The target was a DUF2017 family protein from Verrucomicrobiota.

Target sequence: MRLVEAKDGLFVFHLAKRERALLTHVLKMFPVGSGPVAPLSKSGDEQKLAEHERSLEEALAEQRTEHKRLLDAFLGEQGRFAEDKSGFRLRLTTAQMDWLLRVLNEVRVGLWMKLGRPEELAPLVLAGQLDSVVAMEICALFQSRLLAALGGRQE

Starting nanobody, numbered sequentially along its chain: EVQLLESGGGEVQPGGSLRLSCAASGFTVSWALMSWYRQAPGKQREWVSTILYLGTTVYAESVKGRFTISRDNAKNTLYLQMSSLRAEDTAVYYCAKSMSLFMVTVTNPDNYDYWGQGTLVTVKP

Folding the sequences together gives this model.
């Protein structure tokens, strides 16, 4: 993934066919699993706590549904991945850059949590979790490329 | 087309060092799972080491602490630095490119679609 233009809040990247496939694959993993919400209070009425936890879970589920809808619309937008002879061009506004960074981070952190919040990934490769480790690395690689493009515009 | 060419093998004394190279063409090494395998006479091909996309490295227990896998993205080349070599390290060493980006395991040779011709490492008794 290579930055080819950055002007007026518009960032244009070139992606090889394989890079588009990798990016699309990890983005389609969103949202990665949701666990039980941690208790909001250590005291009080258990019935009221259960109502608050259910209400929070419903709000988070609705937010994830909306974010998933926006992601699917973004990926399905005509011309989002403009084909050329050597691959694809991806045009992003600064807001879309920030949004993609958040989506990639949610996928990466979600996978990390599902793996048990490991301190090191190497042991998980041999424990049959290679596909999740690879997906986390791909997310981090794309995040690094997006951040480098944002940092390269400082002056 | 995809090609892998190993080099750097030879004869060494026990405790010696060698650096193996795997020059790649037809793809970018940083966008594949790259592995070293070895095959001793009369044995099955054995996984040695893998480097992942962000540079996470994993090693077979028999080589951990003695071997280091690395890559040079500018040269599109994979390396295996071998030190403290032992007689049991004698083998033909192969580099391999993964067939899929999302494999379950690195230790199954059937998950690799391209292999080099190999380079012989001989550690004298």

All structures and binding effects described here were computed by a model, and none was measured in an experiment.

T105P, in CDR3, likely made the nanobody a looser binder than the starting design. T105 had only grazed the target's L130, and with proline the model could not settle on a binding pose. So little contact was at stake that the cause may have lain in the loop itself, since proline restricts the backbone and removes its amide hydrogen. The starting design remained the current lead.

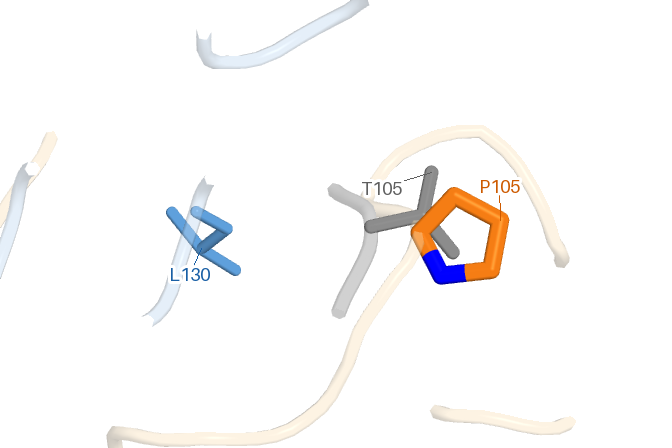
T105P beside the target's L130, with the old side chain in gray, the new one in orange and target residues in blue. Throughout, dashed lines are the polar contacts of just the one model drawn; the discussion ignores those that don't recur across predictions.

V104G, also in CDR3, appeared to improve predicted binding greatly. Valine had made marginal contact with the target's L130, whereas glycine formed a backbone hydrogen bond to the target's D131. The binder's M103 gained a backbone hydrogen bond to the same aspartate, and its F102 packed against it. Removing the branched side chain probably let this stretch of loop turn and lie closer to the target. This mutant became the current lead.

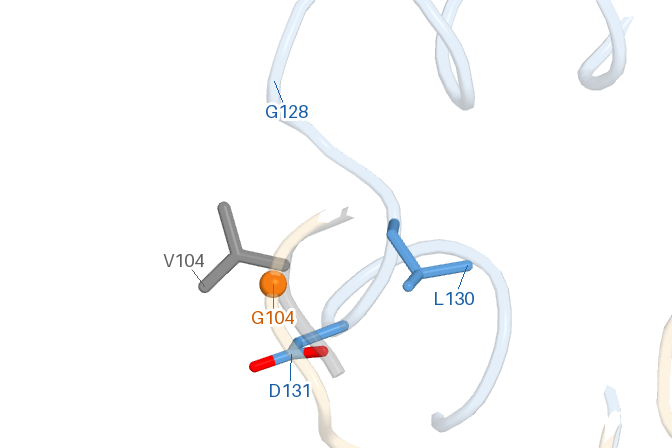
V104G with the target's G128, L130 and D131.

Scoring T105D suggested essentially unchanged binding. Aspartate, like threonine, just brushed the target's L130, while in CDR2 the binder's T56 lost a backbone hydrogen bond to the target's E137. Position 105 seemed exposed enough to accept a charge, though that charge found no partner. The substitution was not kept.

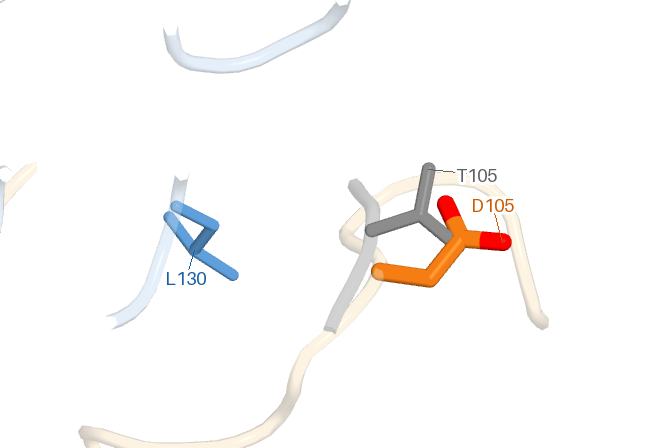
T105D next to the target's L130.

For W31K, in CDR1, the model expected binding to fall sharply. Tryptophan had lain against the target's helical residues R18, E19 and L22, with a backbone hydrogen bond to R18. The lysine mutant could not be placed reliably. A thin, flexible chain was presumably a poor substitute for the broad indole ring, and its positive charge may have been unwelcome near the arginine. W31 stayed.

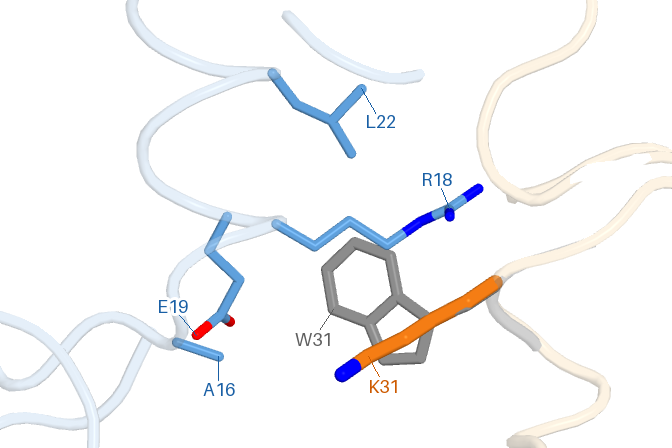
W31K laid onto the earlier design's pose, with the target's A16, R18, E19 and L22.

Put simply, L52D was predicted to make the binder stick far less tightly. This CDR2 leucine had rested against the target's L130 and E137, and no convincing pose emerged with aspartate. The substitution probably both removed nonpolar packing and put a negative charge beside a glutamate. The current lead was unchanged.

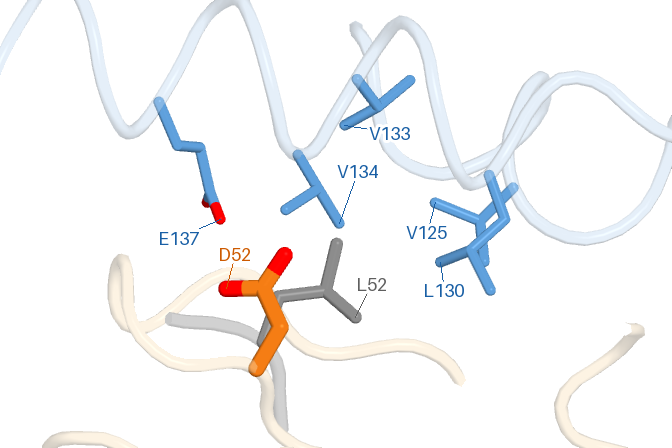
L52D laid onto the earlier design's pose, among the target's V125, L130, V133, V134 and E137.

M99E, in CDR3, likely made a tighter binder than the current lead. Methionine had no consistent contact with the target, but glutamate made a backbone hydrogen bond to the target's R18, as did the binder's neighboring S100. The binder's W31 gained a hydrogen bond to the target's E19, while its T56 lost the backbone bond to the target's E137. No salt bridge appeared, so the acid may have helped by reshaping the loop or by attracting the arginine from a distance. M99E was carried forward with V104G.

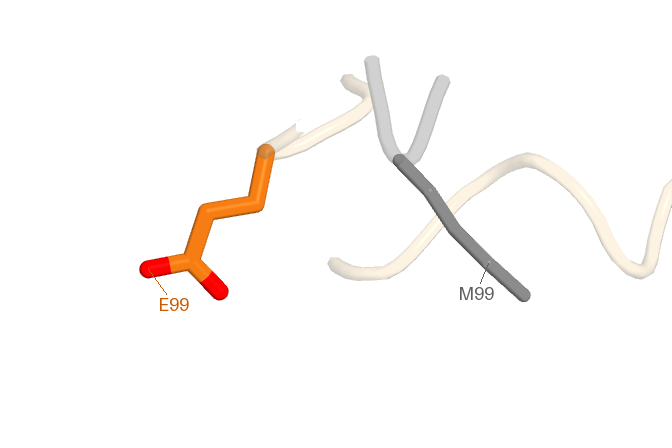
M99E, with no target residue close enough to be drawn.

G104D appeared to impair binding in the model. Aspartate gave up glycine's backbone hydrogen bond to the target's D131 and only skimmed the adjacent L130. The binder's M103 also lost its bond to that aspartate, and the return of the backbone bond between binder T56 and target E137 did not compensate. As with valine, a side chain here seemed to hinder the loop's close approach, perhaps with charge repulsion added. Glycine was retained.

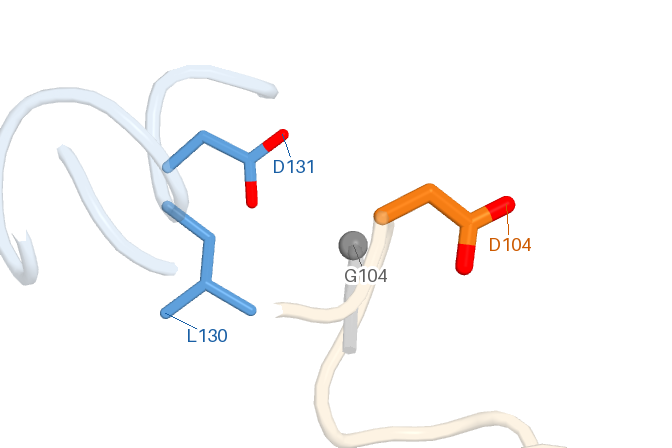
G104D with the target's L130 and D131.

Scoring Y53K, in CDR2, suggested poorer binding. Tyrosine had hydrogen bonded to the target's R18 and fitted against its L22, V134 and I138, with a backbone hydrogen bond to its E137. Lysine preserved only the backbone bond. Nearby, the binder's W31 lost its bond to the target's E19 and its packing with the target's F142, and binder L33 shifted from target V134 to L130. The ring apparently filled a nonpolar space between helices that lysine could not, and the mutant was set aside.

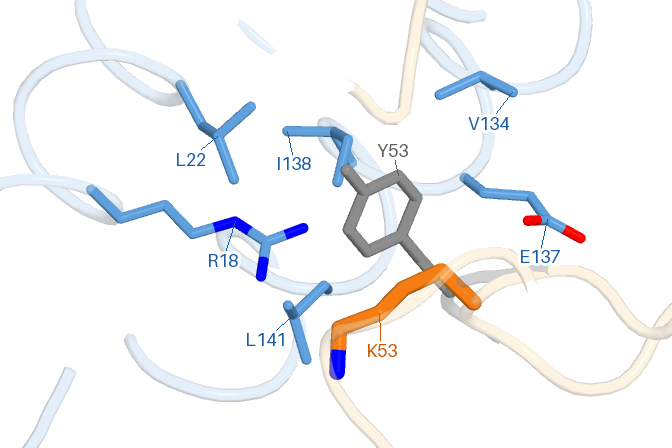
Y53K among the target's R18, L22, V134, E137, I138 and L141.

For T105I, the model expected binding to fall. Isoleucine made the same glancing contact with the target's L130 as threonine, so the contacts did not explain the result. Extra hydrophobic surface at this CDR3 position bought no extra packing, and the current lead kept T105.

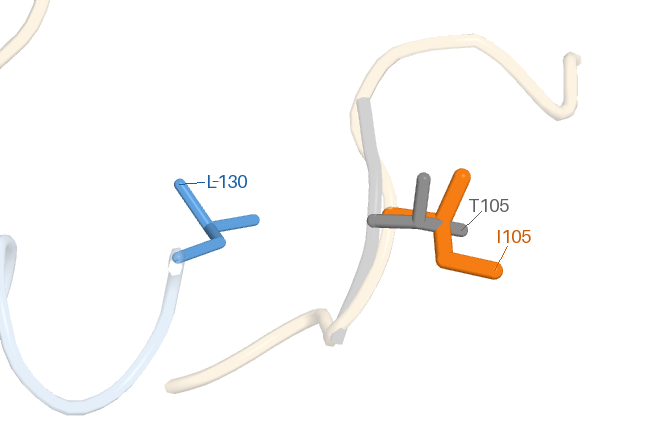
T105I next to the target's L130.

In plain terms, Y53R was predicted to loosen the binder's hold. Arginine kept the backbone hydrogen bond to the target's E137 and reached its L141, but lost tyrosine's contacts with the target's R18, L22, V134 and I138. It also brought a positive charge close to the target's R145. The binder's F102 gained packing with target L22, but its W31 lost hydrogen bonds to target R18 and E19 and packing with target F142. Again, a long basic chain seemed unable to stand in for the ring, and Y53 stayed.

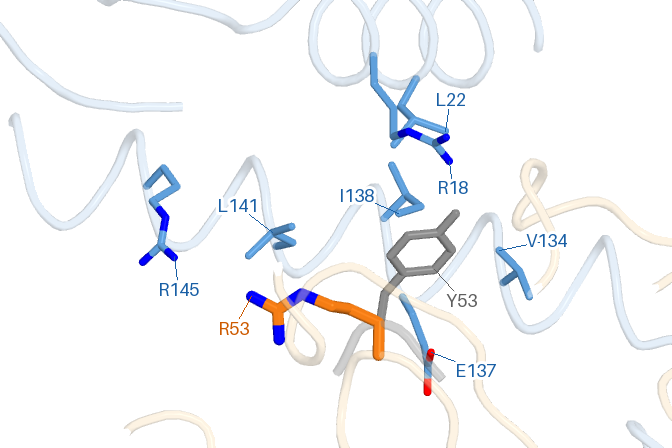
Y53R among the target's R18, L22, V134, E137, I138, L141 and R145.

L33F, in CDR1, likely made a looser binder than the current lead. Both side chains leaned on the target's V134, and the binder's T56 regained its backbone hydrogen bond to the target's E137, so the contacts offered no clear cause. The larger, stiffer ring may simply have fitted less comfortably. Leucine was kept.

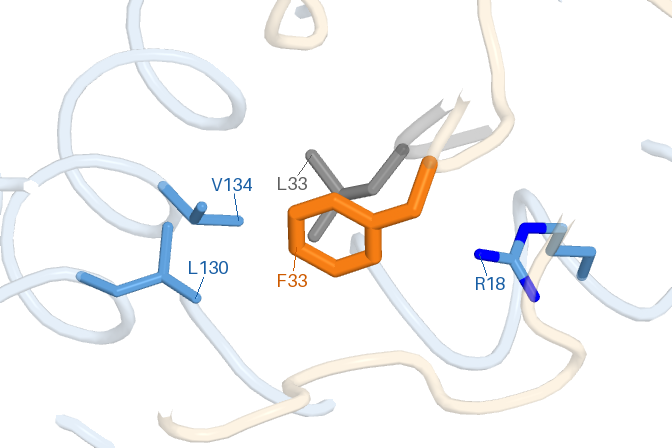
L33F with the target's R18, L130 and V134.

L52H appeared to impair predicted binding severely. In the current lead, this CDR2 leucine nestled against the target's L130, V134 and E137, whereas the histidine mutant had no dependable pose. Since aspartate had also fared badly, negative charge could not be the whole problem at this position. Both results pointed to a need for leucine's shape and nonpolar surface, and L52 remained.

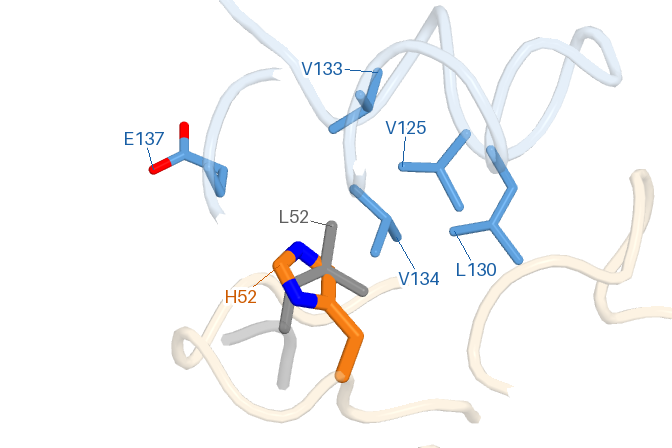
L52H among the target's V125, L130, V133, V134 and E137.

Scoring T56P, in CDR2, suggested about the same binding as before. Threonine had packed against the target's A122 and hydrogen bonded to its E137, and proline made only faint contact with either. However, new packing appeared between binder L33 and target L130, binder L52 and target V125, and binder Y53 and target E137. These gains may have offset the local loss. With no clear advantage, the substitution was not adopted.

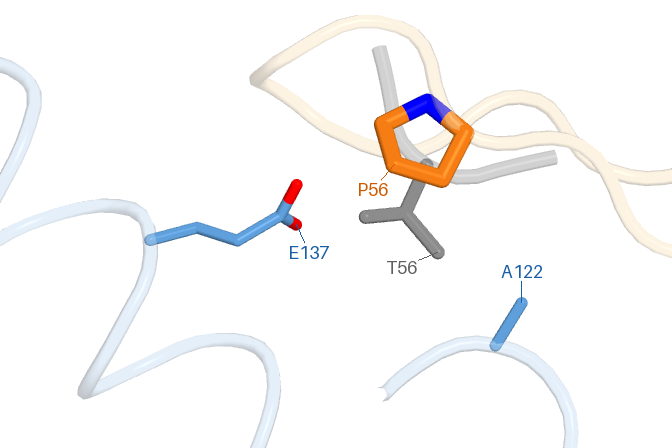
T56P with the target's A122 and E137.

For G104P, the model expected binding to drop. Proline lost the backbone hydrogen bond to the target's D131 and merely grazed its L130, although the binder's T56 recovered its backbone bond to the target's E137. Proline cannot donate a backbone hydrogen bond or adopt many of glycine's conformations. Together with valine and aspartate, it suggested that this part of CDR3 needed glycine's small size and flexibility. G104 stayed.

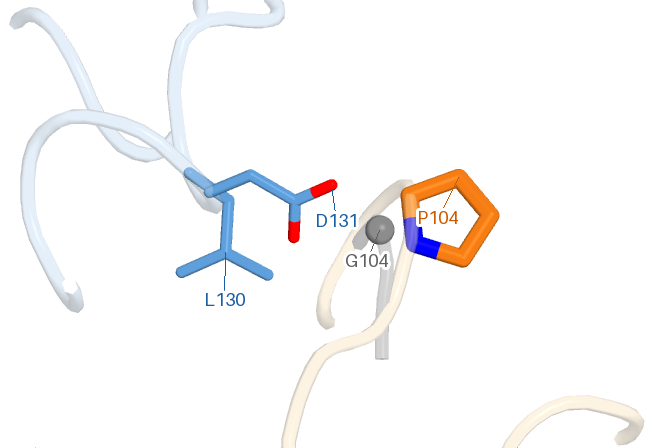
G104P with the target's L130 and D131.

Put simply, V106W was predicted to make the binder stick much less tightly. This CDR3 valine had sat against the target's V125 and L130, and with tryptophan the model found no trustworthy arrangement of the complex. Both residues are hydrophobic, so size was the more probable problem: a patch that suited valine may have had no room for an indole. The mutant was dropped.

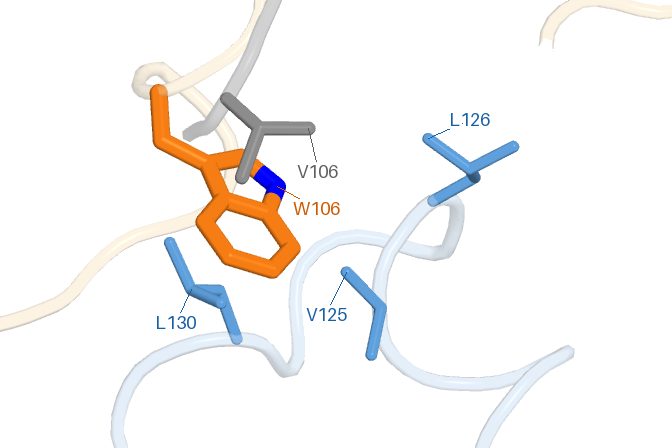
V106W laid onto the earlier design's pose, with the target's V125, L126 and L130.

S98R, in CDR3, likely made the nanobody a weaker binder than the current lead. Serine and arginine each made only slight contact with the target's R18. In the mutant, however, the binder's S100 lost its backbone hydrogen bond to that residue, and binder L33 came away from target V134. A bulky positive group may have disturbed a region where the binder's K97 already lay near the target's arginine. Serine was retained.

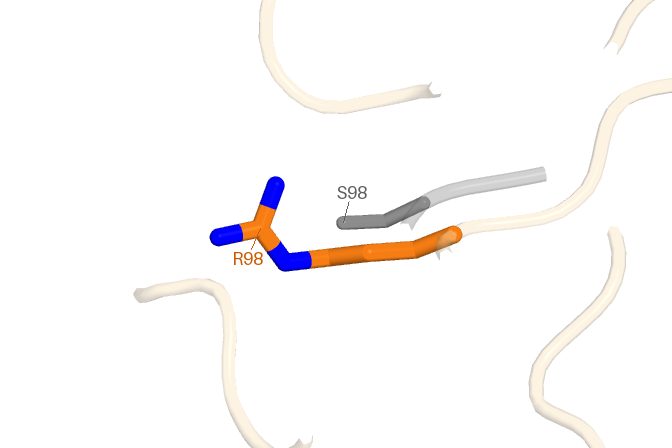
S98R, with no target residue near enough to be shown.

Y53H appeared to weaken binding in the model. Histidine packed against the target's E137 and hydrogen bonded to the backbone of its I138, but lacked tyrosine's bond to target R18 and its nonpolar packing with target L22, V134 and I138. The binder's W31, L33 and S100 also lost contacts with the target's E19, V134 and R18, respectively. A smaller, more polar ring apparently could not span the site as tyrosine did, and the current lead stood.

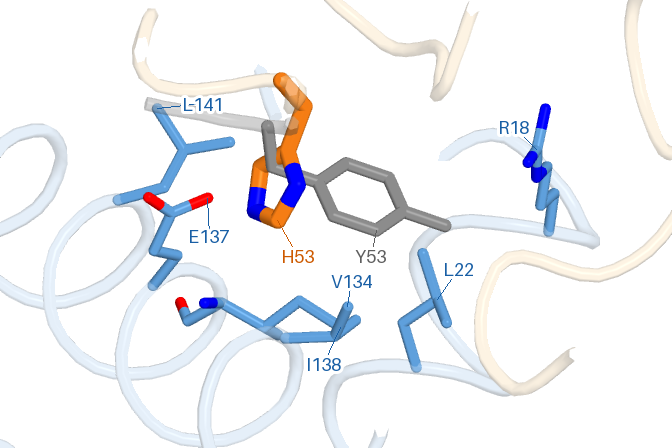
Y53H among the target's R18, L22, V134, E137, I138 and L141.

Scoring A32N, in CDR1, suggested better binding. Alanine had scarcely reached the target's R18, whereas asparagine both packed against it and formed a hydrogen bond with it. An amide oxygen is a good acceptor for arginine, and this gain seemed to outweigh the loss of the hydrogen bond between binder W31 and target E19. This mutant became the current lead.

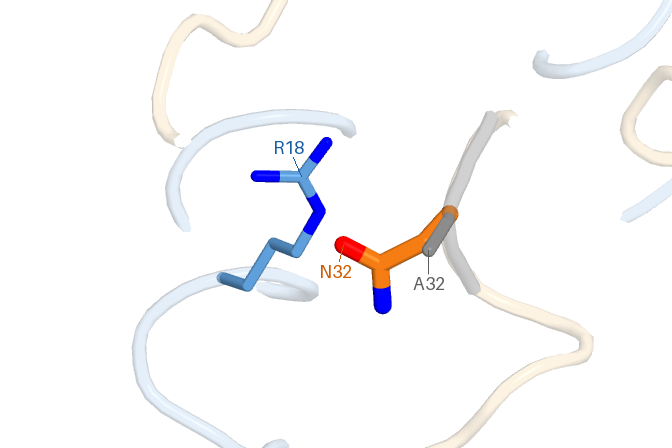
A32N beside the target's R18.

The best design overall combined A32N, M99E and V104G. It was predicted to bind far better than the starting nanobody, and its interface was modelled with confidence.

Final sequence: EVQLLESGGGEVQPGGSLRLSCAASGFTVSWNLMSWYRQAPGKQREWVSTILYLGTTVYAESVKGRFTISRDNAKNTLYLQMSSLRAEDTAVYYCAKSESLFMGTVTNPDNYDYWGQGTLVTVKP

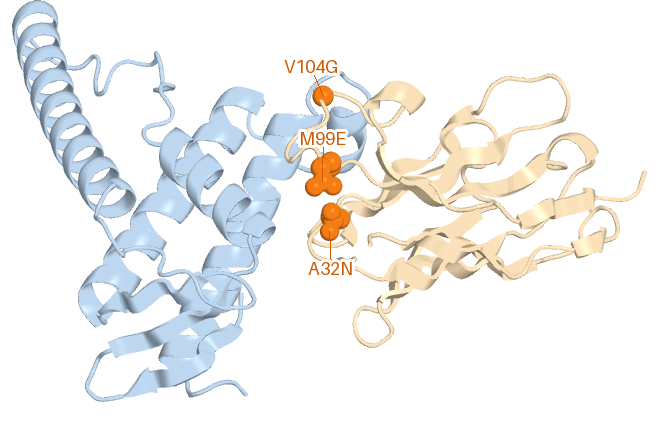
The whole final complex, with the target in pale blue, the binder in pale orange and the side chains that differ from the start as orange spheres.

Taken together, the predictions favored a binder that covered the target's nonpolar helical surface with well-fitted hydrophobic side chains. They preferred large aromatics at binder positions 31 and 53, with tryptophan against the target's L22, L141 and F142, and tyrosine reaching from the target's R18 to its V134 and I138. They preferred aliphatic residues of modest size elsewhere in the binder: leucine at 33 and 52, and valine at 106. The binder's W47, L54, V58, L101 and F102 added packing, although no mutant tested their importance.

Around that core, the predictions favored hydrogen bonds to the target's charged residues. Target R18 was best served by asparagine at binder position 32 and glutamate at 99, target D131 by a CDR3 loop with glycine at 104, and target E137 by backbone bonds with CDR2. They disfavored polar replacements for the binder's L52, basic side chains at 31, 53 and 98, histidine at 53, extra bulk at 33 and 106, and every side chain tried at 104. Binder position 56 tolerated proline, and 105 tolerated aspartate but not proline or isoleucine, with no predicted gain at either site.